The starting design was a helical minibinder of 97 residues, and the model found no reliable way to seat it on its target, the USG-1 protein homolog (usg) of Azotobacter vinelandii. All structures and outcomes here were computed, and none was tested at the bench.

Target sequence: MSPAIDIAIVGATGTVGAAIVEILEERDFPVGQLHLLASPASAGKSVSFKGRNLRVKSIEAFDFAQVRLVFFAAGQAVTRQYASQARAAGCMLVDLSGALPLQQAPRVVAEVNPQVLEKLEAPCQVTSPASQVVALALALAPLRPLVRWRHLGVTACLPVSSLGREGVAELARQTTELLNGRPPKPRFFDRQIAFNLLGRVGDSDTAGHTGLERRLVEESRQVLDAPELKISVTCLMAPVFFGDSLSLAVQASQAIDPSAVRAALERAPGLELIEPDDCPTVIGDAVGQDVAYVGRVRTGVDDACELDLWIASDNVRKGSALNAVQLAELLIKQGR

Starting binder sequence: SEDQVMELWYRALRIWFIAFRLMRQGDKEGAIKKLEEAKKIFEEIKRLDPSNPEIKELVKKIDELIEEVKRGDPNALEKVEEFLTELFEILYELMES

Computed backbone of the complex, before any changes:
């Protein structure tokens, strides 16, 4: 049994931060003191943990010397602002925002590249990657020994919850407006998302790629230990409340054996392979689950060197909060 | 406050989708636990907005639904699905106020 560890959760009132609190309790993580941190506007709220009510504190006044472990579950700006203070206080950091550089805080998926944690110098800094990277890495890592990859194509259908509570609220509001015969009034999105698809999430750079698309490329290469892999990514916003859905197309240099692929996926940790005549969905399968779901495993229509598959995963739980808690569990198991 | 009610509604919506999935998968006991979690959230919403008769009625309907699921009512899954419409209607009214 590991000794108890004092913990801070930055962004504790957000969707992912709340899930971290829930998962720490569910898994009986050895929590000493638990400090819940948020913006001054959110401070003062109460959160239940193990039958006690904990008060959310403002991050501005917090002394990180009080804790050994910090989860950064707020936006990138918050991580950039406070990560140096936490590190200087000697804290281990598990960042979920992606704000810390890849070399400083490597991206780790617990079932894929946990050995990276063994090489970190104290105080350890690690990033739980974008939820879409968690999902794709769970499916693709088992296939690395079977397939020499030339290219990976990713279409990621993001739920509005990936943008936080405001995204969820706006999809719900626009849906209700339209069903009541009223024109939708976009507030959070710049246009209608209800009954629609938005083929871009965030602003494009001069080459036409969004920050999230570049993040998925960089993080996937690191997690899969494939620095030379060519990756094409499109992220779209789907009118879906919860759960990532991904279409993956893998180009290999040799013909792919679908039976060997399915066998590898059946053995893969953190992954559930759906029946061949079915397709996983976020609502029907993935939301609330500790695994990602994969299906529609097949070779290309005219290309035995292409492998196509579909993933459904919980962007809040497995794709974010659960992976982050699993990284913390691995760190404390190492005596860190 | 209105922000607190919206946060609670968001949590309830997510829990409802989980309950829905569990019912489709035949995990009756898991679904009941999630429906009871959702009920607690709506009871807190009722406490924060005690004058809203639709929230009061919603909590009563959730109680009835939980009992139907416990009894193994063959129509329980359909009723859980139909309840989602009422959740969106209540959200709409909250946003209009």
């Amino acid at each position: 049994m590991s000794p108890a560890i004092d913990i801070a959760i930055v962004g504790a009132t957000g969707t992912v931060g709340a899930a971290i609190v829930e998962i720490l309790e569910e898994r009986d993580f050895p929590v000493g003191q638990l400090h819940l941190l948020a913006s001054p506007a959110s401070a003062g709220k109460s959160v239940s943990f193990k039958g006690r009510n904990l008060r959310v504190k403002s991050i501005e006044a917090f002394d990180f010397a009080q804790v050994r472990l910090v989860f950064f579950a707020a936006g990138q700006a918050v991580t950039r602002q406070y990560a140096s203070q936490a590190r200087a206080a000697g804290c281990m950091l598990v960042d979920l925002s992606g704000a810390l550089p890849l070399q400083q805080a490597p991206r780790v998926v617990a079932e894929v590249n946990p050995q990276v944690l063994e090489k970190l110098e104290a105080p350890c800094q690690v990033t739980s990657p974008a939820s879409q990277v968690v999902a794709l890495a769970l499916a693709l890592a088992p296939l690395r020994p079977l397939v020499r990859w030339r290219h990976l194509g990713v279409t990621a259908c993001l739920p509005v919850s990936s943008l936080g509570r405001e995204g969820v609220a706006e999809l719900a509001r626009q849906t209700t407006e339209l069903l009541n015969g009223r024109p939708p009034k976009p507030r959070f999105f710049d246009r209608q998302i209800a009954f629609n698809l938005l083929g871009r999430v965030g602003d494009s750079d001069t080459a036409g790629h969004t920050g999230l698309e570049r993040r998925l490329v960089e993080e996937s290469r690191q997690v899969l230990d494939a620095p030379e892999l060519k990756i094409s990514v499109t992220c779209l916003m789907a009118p879906v409340f919860f759960g990532d859905s991904l279409s993956l197309a893998v180009q290999a240099s040799q013909a792919i054996d679908p039976s060997a692929v399915r066998a590898a996926l059946e053995r893969a940790p953190g992954l559930e392979l759906i029946e061949p005549d079915d397709c996983p969905t976020v609502i029907g399968d993935a939301v609330g689950q500790d695994v990602a779901y994969v299906g529609r495993v097949r070779t290309g229509v005219d290309d035995a060197c292409e492998l196509d598959l579909w993933i459904a995963s919980d962007n809040v739980r497995k794709g974010s909060a659960l992976n982050a808690v699993q990284l913390a569990e691995l760190l404390i198991k190492q005596g860190r | 406050s209105e922000d607190q009610v919206m946060e609670l509604w968001y949590r309830a919506l997510r829990i409802w989708f989980i309950a829905f999935r569990l019912m489709r998968q035949g995990d009756k006991e898991g679904a009941i636990k999630k429906l009871e979690e959702a009920k607690k959230i709506f009871e807190e919403i009722k406490r924060l907005d005690p004058s809203n008769p639709e929230i009061k009625e919603l909590v009563k309907k959730i109680d009835e639904l939980i009992e139907e699921v416990k009894r193994g009512d063959p129509n329980a899954l359909e009723k859980v699905e139909e309840f989602l419409t009422e959740l969106f209607e209540i959200l709409y009214e909250l946003m209009e106020s």

## Variant 1: F88→Q

Consider F88→Q, in the binder's fourth helix: predicted affinity stayed as poor as at the start. Neither the aromatic ring nor the polar amide gave a dependable pose, so there were no contacts to compare. The starting design remained the incumbent.

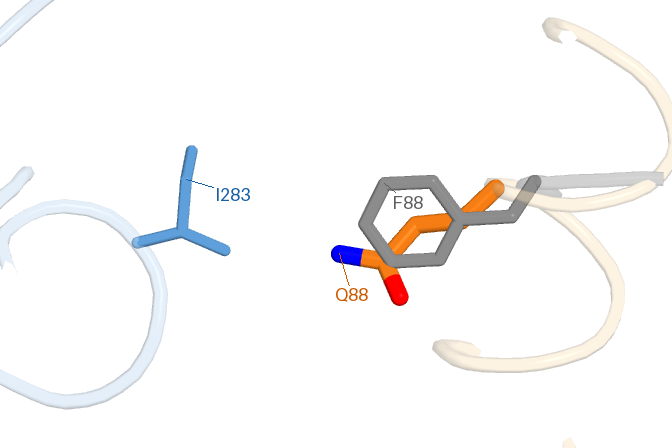
F88→Q near target I283, with the old binder laid onto the new pose, the old side chain in gray, the new one in orange and the target in blue. Each close-up shows one of several predicted models, with close polar atoms joined by dashes; the discussion ignores those that don't recur across predictions.

## Variant 2: V5→F, W9→L

By the model's reckoning, the variant with V5→F and W9→L, both in helix 1, was a far stronger binder than the incumbent. It now had a defined pose, in which L9 rested against A169 of a target helix and F5 made no lasting target contact. Leucine may have fitted beside that alanine more easily than bulky tryptophan, but the swaps came together and neither could be credited alone. Both were kept.

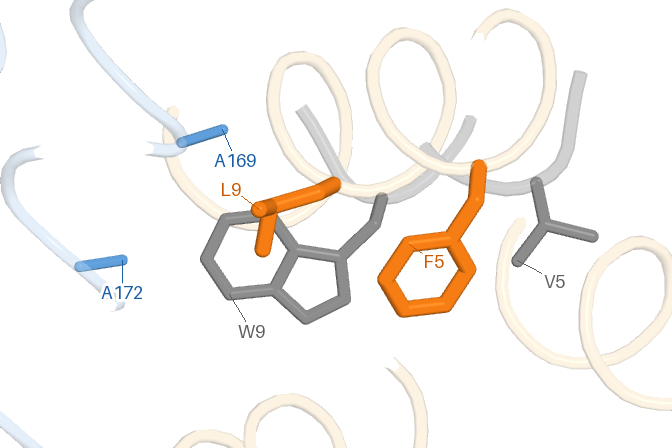
W9→L and V5→F, with target A169 and A172.

## Variant 3: L9→F

As for L9→F, the binder was predicted to hold the target about as tightly as the incumbent did. The ring left target A169 for nearby V168 and A172. Elsewhere, binder M6 met target R165, binder R21 hydrogen-bonded to the backbone of target D285, and binder E96 paired with target R173, while packing on target F241, Q289 and E177 was lost. The gains and losses apparently balanced, and L9 stayed.

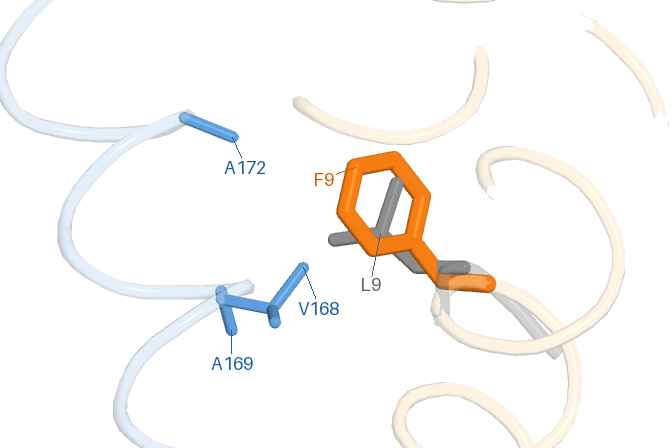
L9→F, with target V168, A169 and A172.

## Variant 4: F5→V, L9→F, Y10→F

For F5→V, L9→F and Y10→F together, the model returned severely impaired binding. No reliable pose survived. Binder Y10 had nestled among target T15, R165, V168 and F242, a partly polar site that plausibly suited a ring bearing a hydroxyl. Since L9→F alone had been harmless, suspicion fell on losing that hydroxyl, returning to valine at position 5, or both. The incumbent stood.

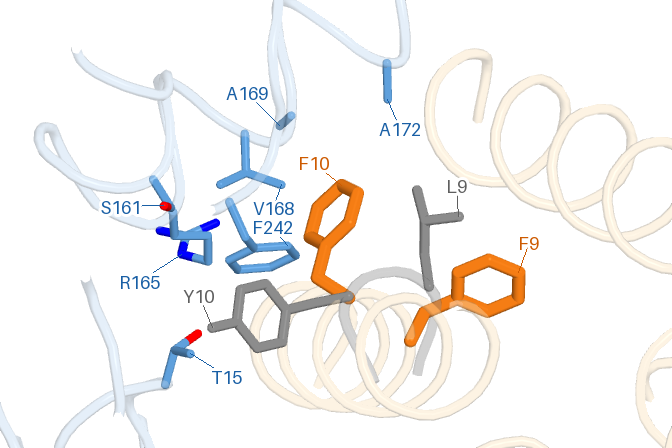
Y10→F and L9→F, with target residues including T15, R165, V168 and F242.

## Variant 5: R21→S

Carrying R21→S in helix 1, the binder was essentially unchanged in predicted binding. Arginine had lain along target loop residues G284, D285 and Q289 and hydrogen-bonded to the backbone of target V287. Serine kept that bond and added one to the backbone of G284, while binder F20 settled against the same loop and binder R14 reached target V316. The loop seemed to need neither a long side chain nor a charge here. The swap was not kept.

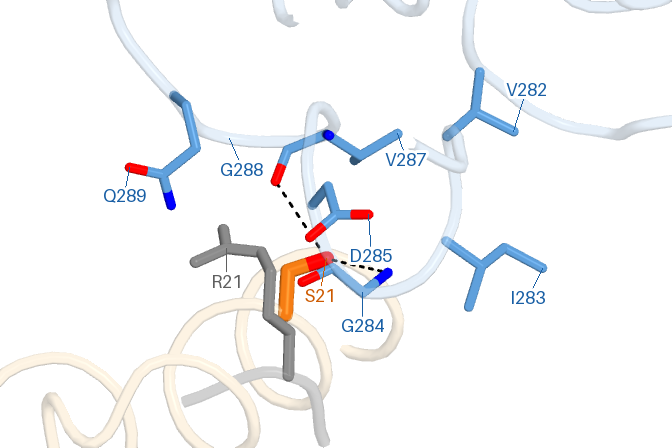
R21→S beside the target loop, including G284, D285, V287 and Q289.

## Variant 6: L9→F, T85→W, L91→F

Consider L9→F with T85→W and L91→F in helix 4: predicted affinity rose far above the incumbent's. F9 again shifted from target A169 to V168 and A172, but this time binder F91 covered A169, and binder W85 lay against target T176 and L179. Neither helix 4 position had touched the target steadily before. Binder M6 also gained target R165, while binder M95 lost its packing on R173.

Alanines leave room on a helix surface for large rings, so F9 and F91 may have filled this patch jointly, although no swap was isolated as the cause. All three entered the new incumbent.

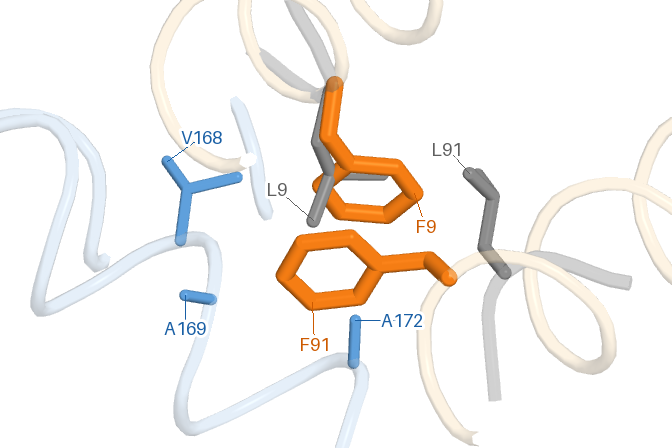
L9→F and L91→F, with target V168, A169 and A172.

## Variant 7: I18→L, F20→Y, E89→Y, Y92→D

By the model's reckoning, I18→L, F20→Y, E89→Y and Y92→D made a weaker binder. Binder Y92 had stretched over target R173, T176 and E177 and hydrogen-bonded to R182. The short aspartate formed a salt bridge with R182 but packed only against T176. Binder Y89 traded a hydrogen bond with target N180 for contact with T176. In helix 1, L18 kept target V287 but lost G288, and Y20 leaned more fully on target I283.

Losing the broad ring at position 92 was one plausible cost among several, and a new salt bridge from binder D3 to target K45 did not rescue the variant. All four swaps were dropped.

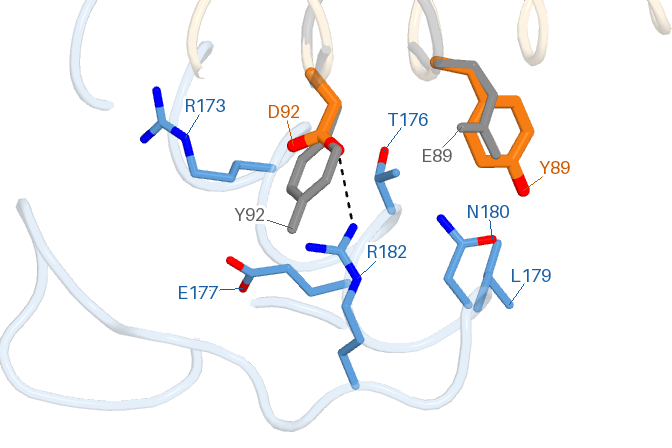
Y92→D and E89→Y, with target residues including R173, T176, E177, N180 and R182.

## Variant 8: R14→I, F17→V, F20→I, F88→M, E89→S

With R14→I, F17→V, F20→I, F88→M and E89→S, the binder was expected to hold the target far more loosely. It could no longer be placed with confidence. Binder R14 had formed a salt bridge with target D314 and packed against F242. Binder F17 had covered target F241, F242 and I283, and binder F88 had met A172 and F241. Binder E89 had bonded to target N180, whereas F20 had only grazed I283.

Shrinking several side chains around the target's two phenylalanines probably dismantled the hydrophobic center of the interface. The incumbent stood.

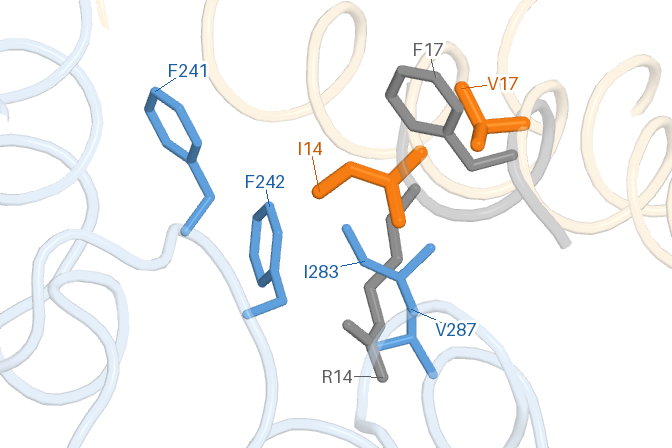
R14→I and F17→V, with target F241, F242, I283 and V287 and the old binder laid onto the new pose.

## Variant 9: F5→L, A12→F, I45→F, F83→L, W85→T

For F5→L, A12→F, I45→F, F83→L and W85→T, the model returned improved binding. The first four positions, spread over helices 1, 2 and 4, had no persistent target contact before or after. Threonine at 85 gave up target T176 and L179, while binder F91 gained target A172. The contacts did little to explain the gain, which may have come from repacking within the binder. All five swaps were carried forward.

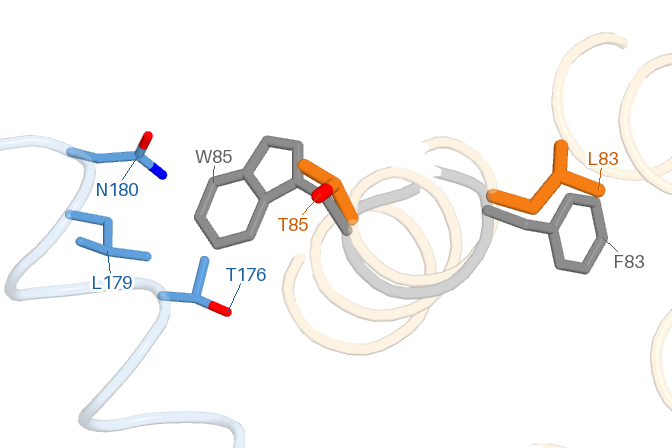
W85→T and F83→L, with target T176, L179 and N180.

## Variant 10: R21→N

Carrying R21→N, the binder roughly matched the incumbent in modelled binding. Asparagine retained arginine's hydrogen bond to the backbone of target V287, added others to V282 and G284, and packed against I283 and G284. Neighboring binder residues gained some packing, but binder E7 lost target R165 and binder E89 lost N180. As with serine, extra backbone bonds brought no net benefit, and R21 stayed.

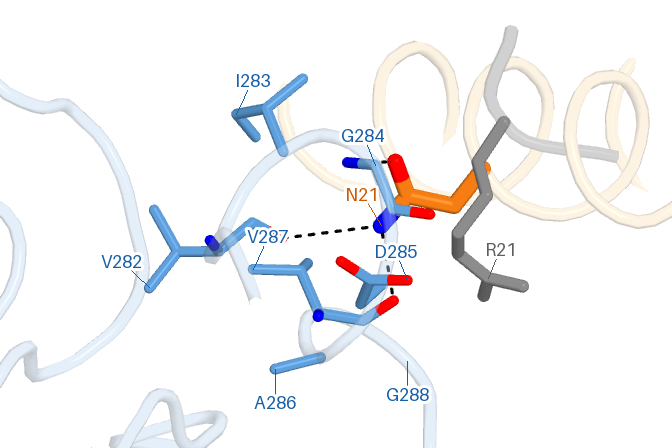
R21→N beside the target loop from V282 to G288.

## Variant 11: T85→Y, M95→E

Consider T85→Y and M95→E, both in helix 4: predicted affinity was neither appreciably raised nor lowered. Y85 hydrogen-bonded to target N180, where threonine had been idle. Methionine had only brushed target R173, whereas E95 formed salt bridges with R173 and R187. Binder D3 also paired with target K45 and R165, and binder F17 lost target I283. Charge pairs near solvent often gain little over their interactions with water, which may explain the flat result. Neither swap was kept.

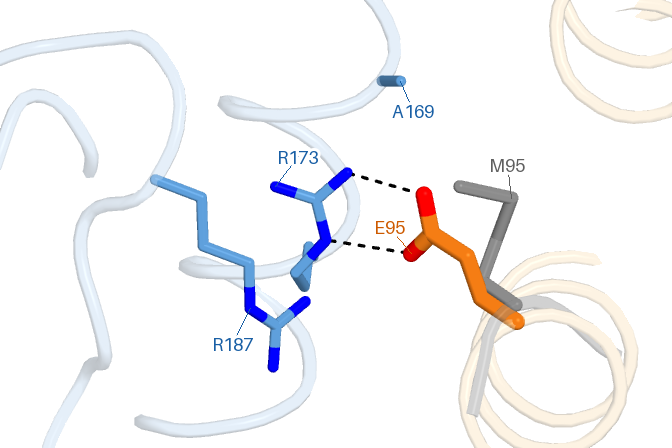
M95→E, with target A169, R173 and R187.

## Variant 12: R24→M, T85→Y

By the model's reckoning, the variant with R24→M and T85→Y was about as good a binder as the incumbent. Neither old residue had a steady target partner. M24, in helix 1, just skimmed target I283 and G284, and Y85 grazed target L179. Binder D3 again paired with target K45 and R165, and binder F20 packed against target I283. These additions seemed too peripheral to matter, and the incumbent stayed.

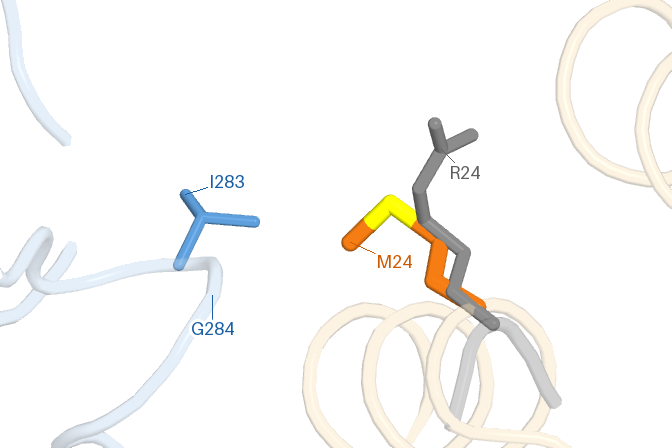
R24→M, with target I283 and G284.

## Variant 13: L83→F, Y92→W

As for L83→F with Y92→W, the binder was predicted to hold the target more loosely. W92 still covered target R173, T176 and E177 but lacked tyrosine's hydrogen bond to R182. Binder E7, F88 and E89 also lost target R165, A172 and N180, respectively. Position 92 may have needed both ring and hydroxyl, which would also fit the aspartate variant. However, L83→F, though away from the target, undid part of variant 9 and could have shared the blame. Both were dropped.

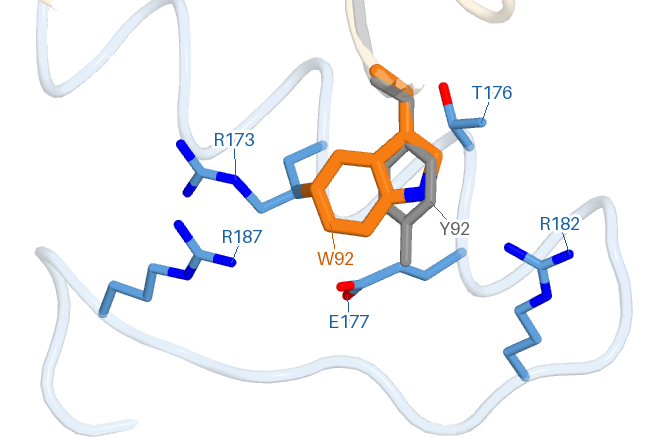
Y92→W, with target R173, T176, E177, R182 and R187.

## Variant 14: T85→W

For T85→W alone, the model returned essentially unaltered binding. Tryptophan restored the packing against target T176 and L179 that threonine lacked, to no evident benefit, and was not kept. This suggested that variant 6 owed more to L91→F, perhaps together with L9→F, although the surrounding sequence had since changed.

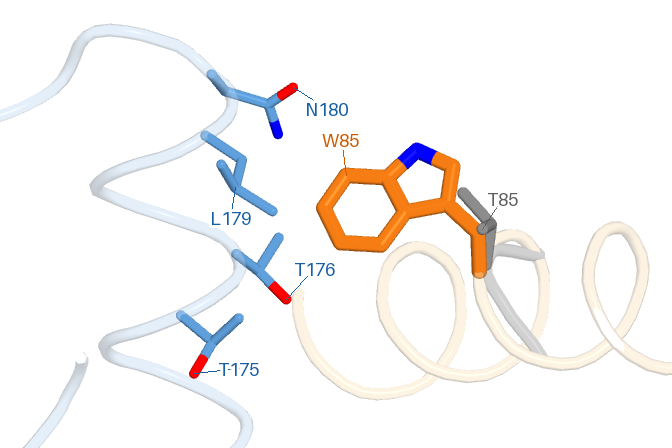
T85→W, with target T175, T176, L179 and N180.

## The resulting design

The best design was variant 9, with a confident modelled interface and far better predicted binding than the start. Its net swaps were V5→L, W9→F, A12→F, I45→F, F83→L and L91→F.

Final binder sequence: SEDQLMELFYRFLRIWFIAFRLMRQGDKEGAIKKLEEAKKIFEEFKRLDPSNPEIKELVKKIDELIEEVKRGDPNALEKVEELLTELFEIFYELMES

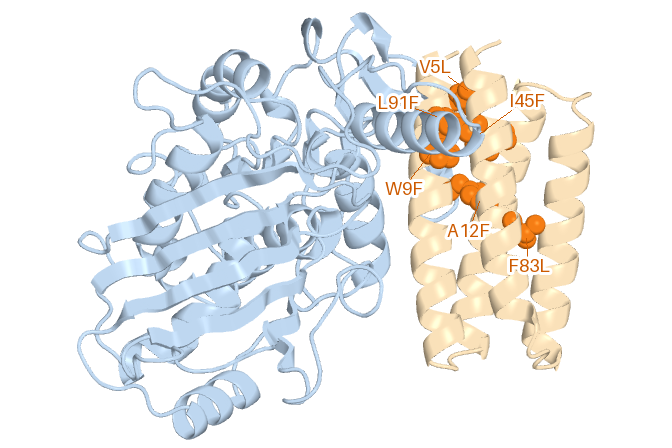
The whole final complex, with the target in pale blue, the binder in pale orange and side chains that differ from the start as orange spheres.

## What the target wanted

The predictions favored a largely hydrophobic face built from binder helices 1 and 4. Binder M6, F9, F88 and F91 covered the target helix around V168, A169 and A172, while binder Y10, L13, F17 and F88 surrounded target F241 and F242. Polar partners bordered this core: binder R14 with target D314, E89 with N180, Y92 with R182, and E96 with R187. Binder I18 and position 21 met the target loop around V287, where arginine, serine and asparagine all bonded to the backbone and served about equally.

The predictions argued against shrinking binder R14, F17 and F88 together or replacing the tyrosines at 10 and 92, though each warning came from combined swaps. Extra salt bridges and bulk at position 85 brought no clear gain. The model instead favored large nonpolar side chains over the target's alanines and phenylalanines, along with attention to binder positions outside the interface that may hold those side chains in place.